User: What surface does this nanobody cover on its target, an arginine transporter from Loktanella?

Target: MRIIFLGLALVTLNSCGAGVRGEMGKACMASGRSAANSALCSCVQKTANGTLTNRDQKLASTFFEDPQKAQDIRQSDSSTHEAFWTRYRKFTGQAERSCR

Starting nanobody: DVQLVESGGGLVQAGGSLRLSCAASGFTFSNYMMYWGRQAPGKGREWVSGISPDGSFTAYASSVKGRFTISRDNAKNTLYLQMNNLKPEDTALYYCVKPKGALSVLLLYDYNAFYWGQGTQVTVSS

Backbone model:
């Protein structure tokens, strides 16, 4: 048995890091590619994991692709959107305090 | 100080095209995601498009996707918006927009998290 087993195991461990490669972190990295944003986007993902559900994070990641959607949800009368909005503002407030 | 100066607006018939430009100064342009916003008469502001610092990622509001193209030239500190197939509902004052801080891109619901230029008027006649 050769070194290939160890290399494969290391690759799988690196690929399965939950908080580093989540929906918010990936969207954050895509929007800031020319800057060294990995520390900031990792912090954003960690904060999202503590304040947003997985469904919330998927919805919020779409704001990077369609910036007007954030405004549309803020102005929505839907009870589902109002609940999301409350959690999203908690997320952004915590990110502003924690991710420098 | 941050300065954002838009140009290229005008009167155009429906179906026509315009290209907007924004001359940016007072900051390192290539370090920031940039946006276009607009405000139609009697309406609130809305986001139109965004572009990453290196230009590799672009974002569009659903109302303009497929018709508008954002681009940037970091050597010239200039942001562009190519607007094709213009419609009367595209009539608005168009703004070049810069985030105030690194986390402003999470705060797209808060227009005060951004610097906004003076705007250039686009009027689309039917």

Advisor: It covers a mostly helical face. CDR3 lies across the target's Leu40, Val44, Gln71, Tyr88 and Phe91, while CDR1, CDR2 and the framework meet the regions around its Ser31 and Phe64 to Gln68. Numbering is sequential along each chain. All structures and outcomes here come from computation rather than experiment.

User: How does the binder fare with glycine in place of Asp54, leucine in place of Ala102, phenylalanine in place of Leu106 and arginine in place of Leu107?

Advisor: It is predicted to bind more tightly and becomes the incumbent, the design that further changes build on. Phe106 keeps leucine's contacts and adds the target's Met24, Ala27 and Cys28. Leu102 settles against target Leu40, Arg107 reaches target Glu96, and Gly54 makes little contact. Fuller hydrophobic packing may explain the gain, but no change is isolated.

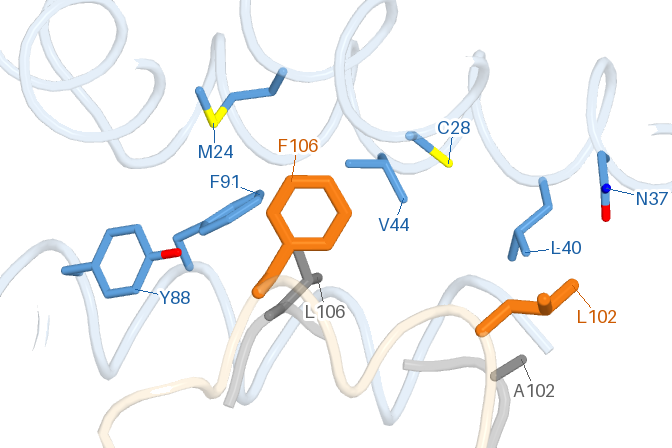
Phenylalanine in place of Leu106 and leucine in place of Ala102 near target Met24, Cys28 and Leu40, with old side chains gray, new ones orange and target residues blue. Dashes in these pictures mark polar contacts in a single prediction; a bond that most other predictions lack is treated as absent in the text.

User: What about proline in place of Ser104?

Advisor: It is a far poorer predicted binder. Serine only grazes target Glu96, whereas proline meets target Phe63, Phe64 and Tyr88 in a shifted pose that sacrifices contacts elsewhere. Its rigid ring may reshape CDR3.

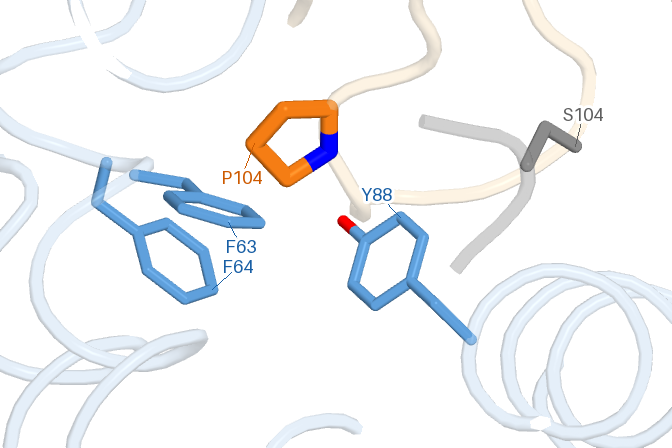
Proline in place of Ser104 near target Phe63, Phe64 and Tyr88, with the old binder laid onto the new pose.

User: And asparagine in place of Met33?

Advisor: This is predicted to be tolerated, with no clear gain, so the incumbent stays. Asparagine adds a hydrogen bond to target Ser31 but loses methionine's contact with target Phe64, perhaps an even trade.

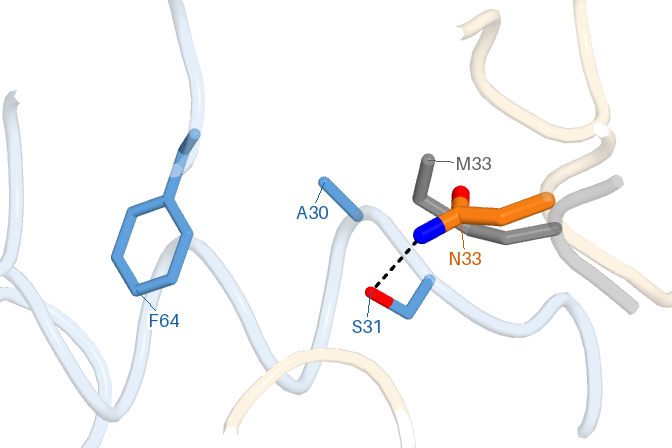
Asparagine in place of Met33, beside target Ser31 and Phe64.

User: What of lysine in place of Asn31, glutamate in place of Pro53, alanine in place of Leu102 and glutamine in place of Asp110?

Advisor: The combination underperforms badly in silico. Lys31 gains a backbone hydrogen bond with target Arg33, but Glu53 loosens contact with target Ser31 and Gly32, as Ala102 does with target Leu40. Gln110 stays peripheral. Lost packing is a plausible cause.

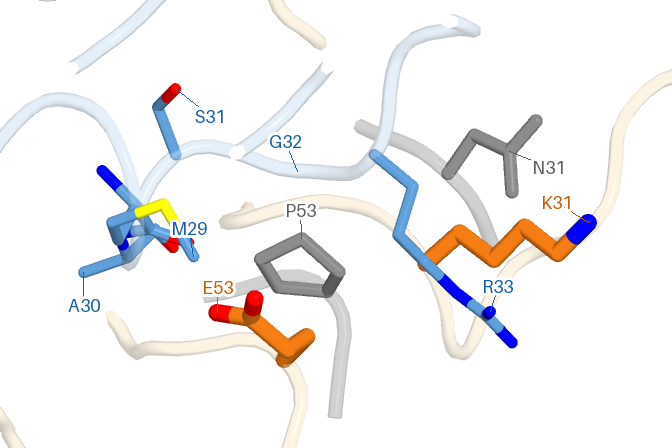
Glutamate in place of Pro53 and lysine in place of Asn31, along target Met29 to Arg33.

User: Suppose we have tryptophan in place of Tyr32, tyrosine in place of Phe57, arginine in place of Ser104 and arginine in place of Tyr109?

Advisor: That is predicted to be severely damaging. The variant cannot be placed reliably, so its contacts are unknown. Removing Tyr109's ring from the target's Arg74, Trp85 and Tyr88 could matter, as could the other changes.

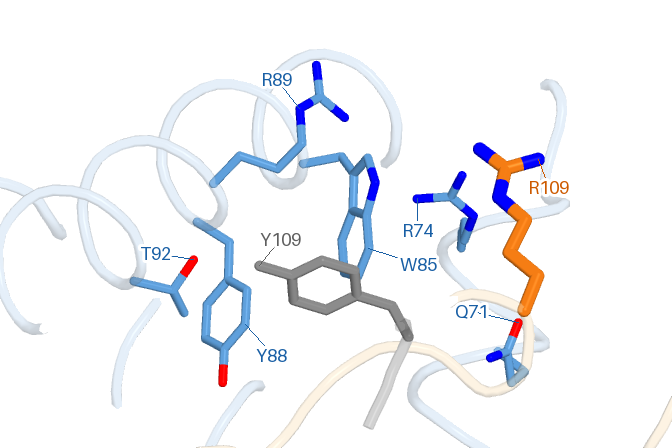
Arginine in place of Tyr109, laid onto the earlier pose near target Arg74, Trp85 and Tyr88.

User: How about methionine in place of Phe57 with tryptophan in place of Ser104?

Advisor: This design is predicted to bind much more weakly. Met57 gives up the target's Phe64 and Glu65, while Trp104 leans on its Ser31 and Arg33. Binder Tyr60 also loses its backbone hydrogen bond with target Glu65. The bulky tryptophan may disturb the fit.

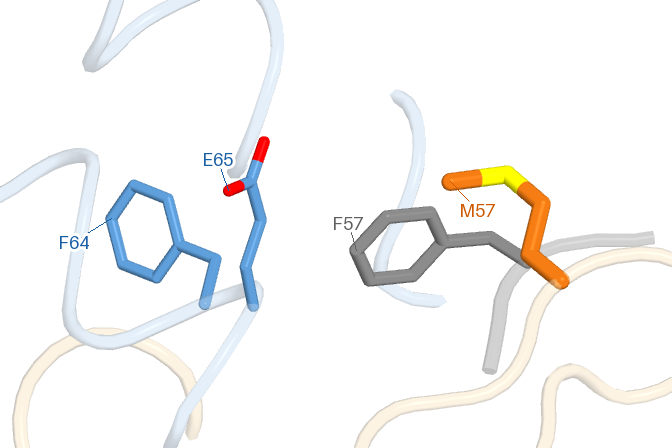
Methionine in place of Phe57, with target Phe64 and Glu65.

User: And tryptophan in place of Ala59 with aspartate in place of Leu102?

Advisor: The pair makes a much poorer predicted binder. Trp59 hydrogen-bonds to the backbone of target Phe64, but binder Tyr60's backbone bond disappears. Asp102 scarcely reaches target Leu40, a nonpolar neighbor ill suited to a charge. Either change could be responsible.

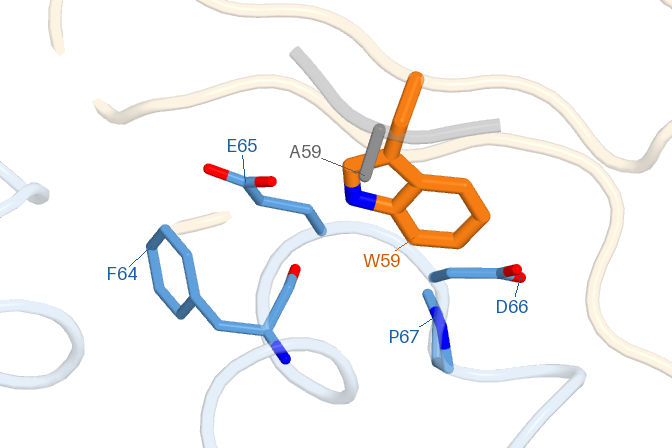
Tryptophan in place of Ala59, beside target Phe64 to Pro67.

User: What happens with leucine in place of Pro53 and glycine in place of Arg107?

Advisor: In silico, this trial greatly underperforms. No dependable pose emerges to explain why. In the incumbent, Pro53 rests against target Ser31 and Gly32, and Arg107 against target Thr92 and Glu96.

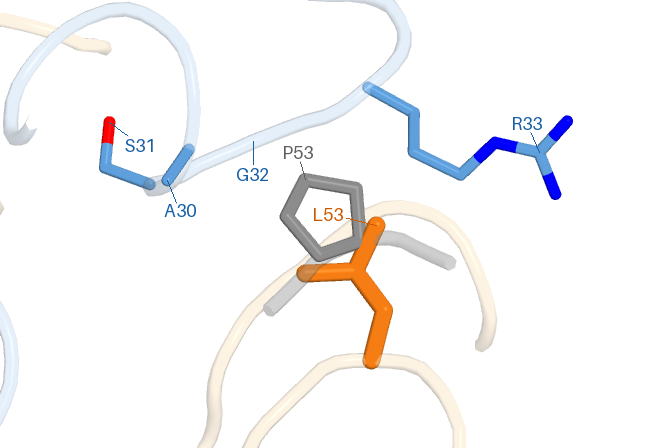
Leucine in place of Pro53, with target Ala30 to Arg33.

User: And lysine in place of Arg107?

Advisor: It is predicted to bind about equally well, and arginine stays. Lysine keeps contact with target Thr92 and Glu96 and forms a salt bridge with the latter, suggesting that either long, positive side chain fits.

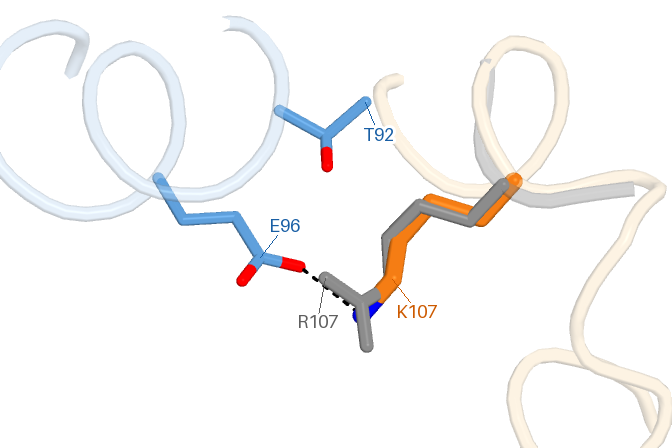
Lysine in place of Arg107, near target Thr92 and Glu96.

User: What does phenylalanine in place of Ser52 do?

Advisor: It is predicted to be advantageous and joins the incumbent. Serine merely brushes target Ala30, while the ring covers target Ala30, Ser31 and Phe64. Binder Phe57 loses its contacts, so position 52 appears to be the better place for a ring against this patch.

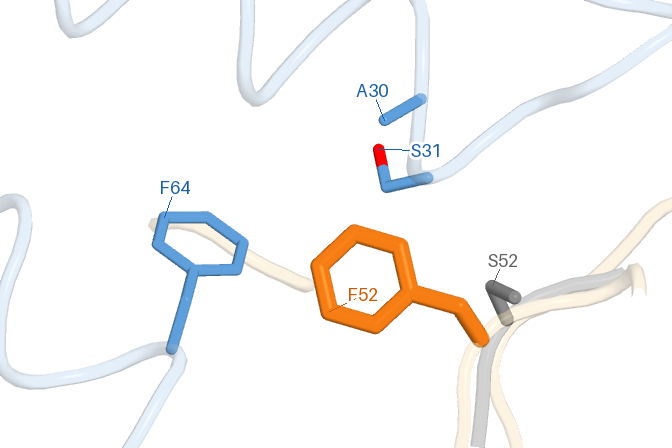
Phenylalanine in place of Ser52, beside target Ala30, Ser31 and Phe64.

User: How about arginine in place of Leu103?

Advisor: The variant is predicted to bind far more weakly. Arginine leaves target Leu40 to hydrogen-bond with the backbone of target Glu96 and Cys99. Binder Phe52 loses target Phe64, and binder Tyr60 loses its backbone bond. The new polar contacts apparently cannot compensate.

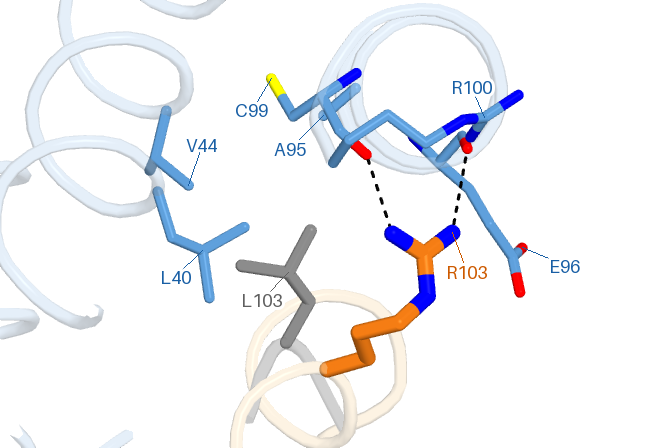
Arginine in place of Leu103, with target Leu40, Glu96 and Cys99.

User: And methionine in place of Tyr35 with histidine in place of Tyr111?

Advisor: Together they are predicted to be highly damaging. Met35 loses target Pro67, and His111 loses target Gln71. The backbone bonds from binder Leu108 and Tyr109 to that glutamine also vanish, suggesting that its hydrogen-bond network matters.

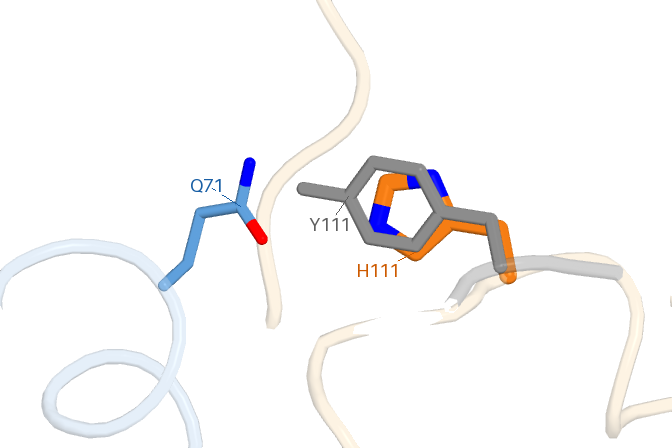
Histidine in place of Tyr111, with target Gln71.

User: What about threonine in place of Tyr32 and arginine in place of Phe57?

Advisor: This design outperforms the incumbent in silico and replaces it. Thr32, like tyrosine, hardly meets target Ser31, and Arg57 only skims target Ala30 and Phe64, where Phe57 has no steady contact. These contacts explain little. The benefit may be indirect, since binder Leu102 now also touches target Cys28, Ser31 and Asn37.

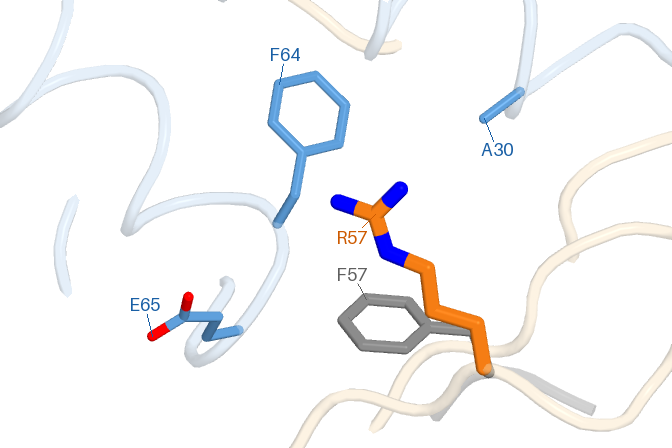
Arginine in place of Phe57, near target Ala30, Phe64 and Glu65.

User: What follows from tyrosine in place of Thr32, serine in place of Phe52, leucine in place of Phe106 and glutamate in place of Tyr109?

Advisor: The result is a far poorer predicted binder. Tyr32 stays marginal, Ser52 disengages, and Leu106 loses target Met24 and Cys28. Glu109 keeps target Arg74 and Trp85 but drops the hydrogen bonds to target Gln71 and Thr92. The lost rings may share the blame.

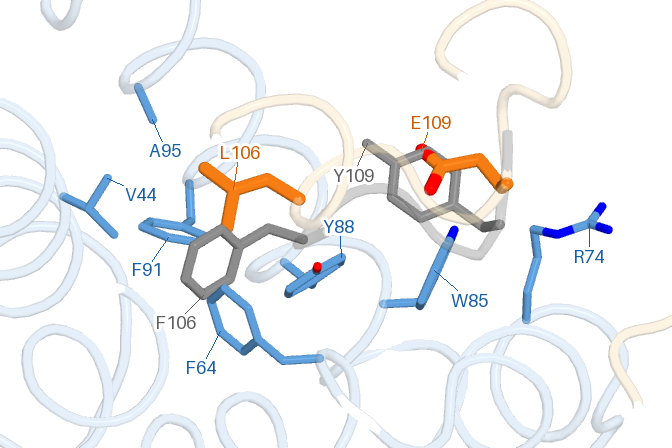
Leucine in place of Phe106 and glutamate in place of Tyr109, among target Val44, Arg74, Trp85 and Phe91.

User: And phenylalanine in place of Tyr35?

Advisor: It performs about the same in silico, so tyrosine stays. Contact with target Pro67 thins while packing grows elsewhere, and the hydroxyl seems dispensable.

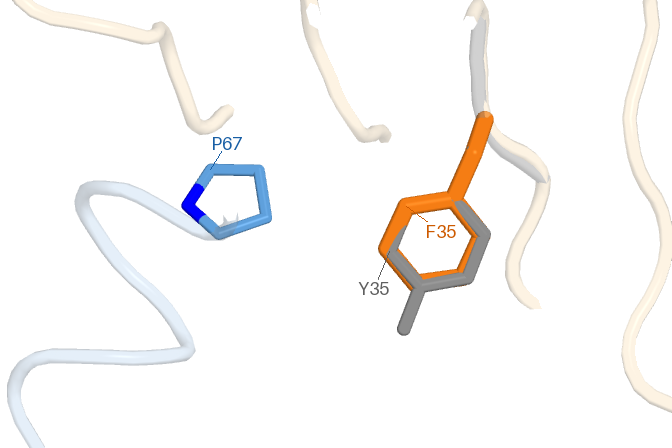
Phenylalanine in place of Tyr35, beside target Pro67.

User: What about arginine in place of Met33?

Advisor: That design is predicted to bind more weakly. Arginine keeps target Ser31 and bonds to the backbone of target Phe64, but binder Phe52 and Val105 lose contact with that phenylalanine. The long, charged side chain may disrupt neighboring packing.

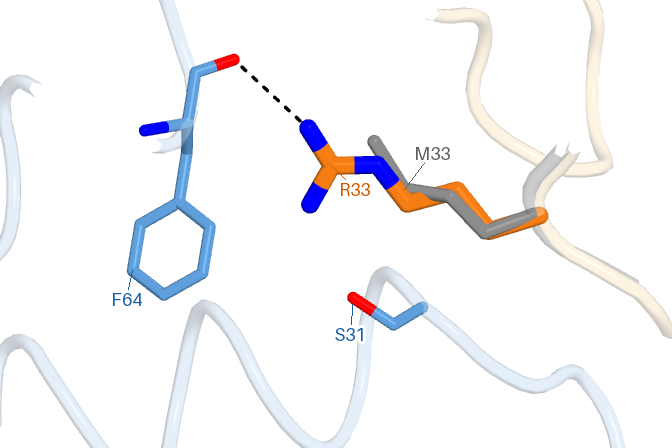
Arginine in place of Met33, near target Ser31 and Phe64.

User: Which design is best overall?

Advisor: The incumbent, a far better predicted binder than the start, with a confidently modelled interface. It carries Thr32, Phe52, Gly54, Arg57, Leu102, Phe106 and Arg107.

Final nanobody: DVQLVESGGGLVQAGGSLRLSCAASGFTFSNTMMYWGRQAPGKGREWVSGIFPGGSRTAYASSVKGRFTISRDNAKNTLYLQMNNLKPEDTALYYCVKPKGLLSVFRLYDYNAFYWGQGTQVTVSS

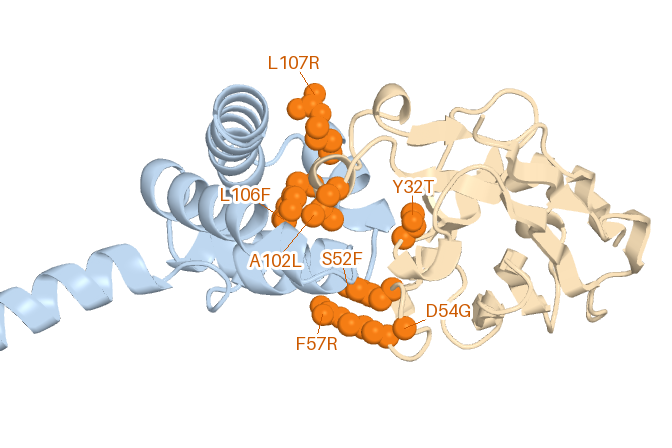
The final complex, with the target pale blue, the binder pale orange and side chains that differ from the start as orange spheres.

User: So what does this target want from a binder?

Advisor: The predictions favor hydrophobic CDR3 side chains: Leu102 and Leu103 against target Leu40, and Phe106 among target Met24, Cys28, Val44 and Phe91. They also favor Phe52 against target Ala30, Ser31 and Phe64, the only gain traced to a single change.

Around that core, they favor keeping binder Tyr109 and Tyr111 bonded to target Gln71, and binder Tyr60's backbone paired with target Glu65, though none is tested alone. Arginine or lysine at binder position 107 suits target Glu96.

In the binder, they disfavor proline at 104, arginine at 33 or 103 and, less certainly, bulk at 59 or 104. A new hydrogen bond is not expected to help when it costs established packing.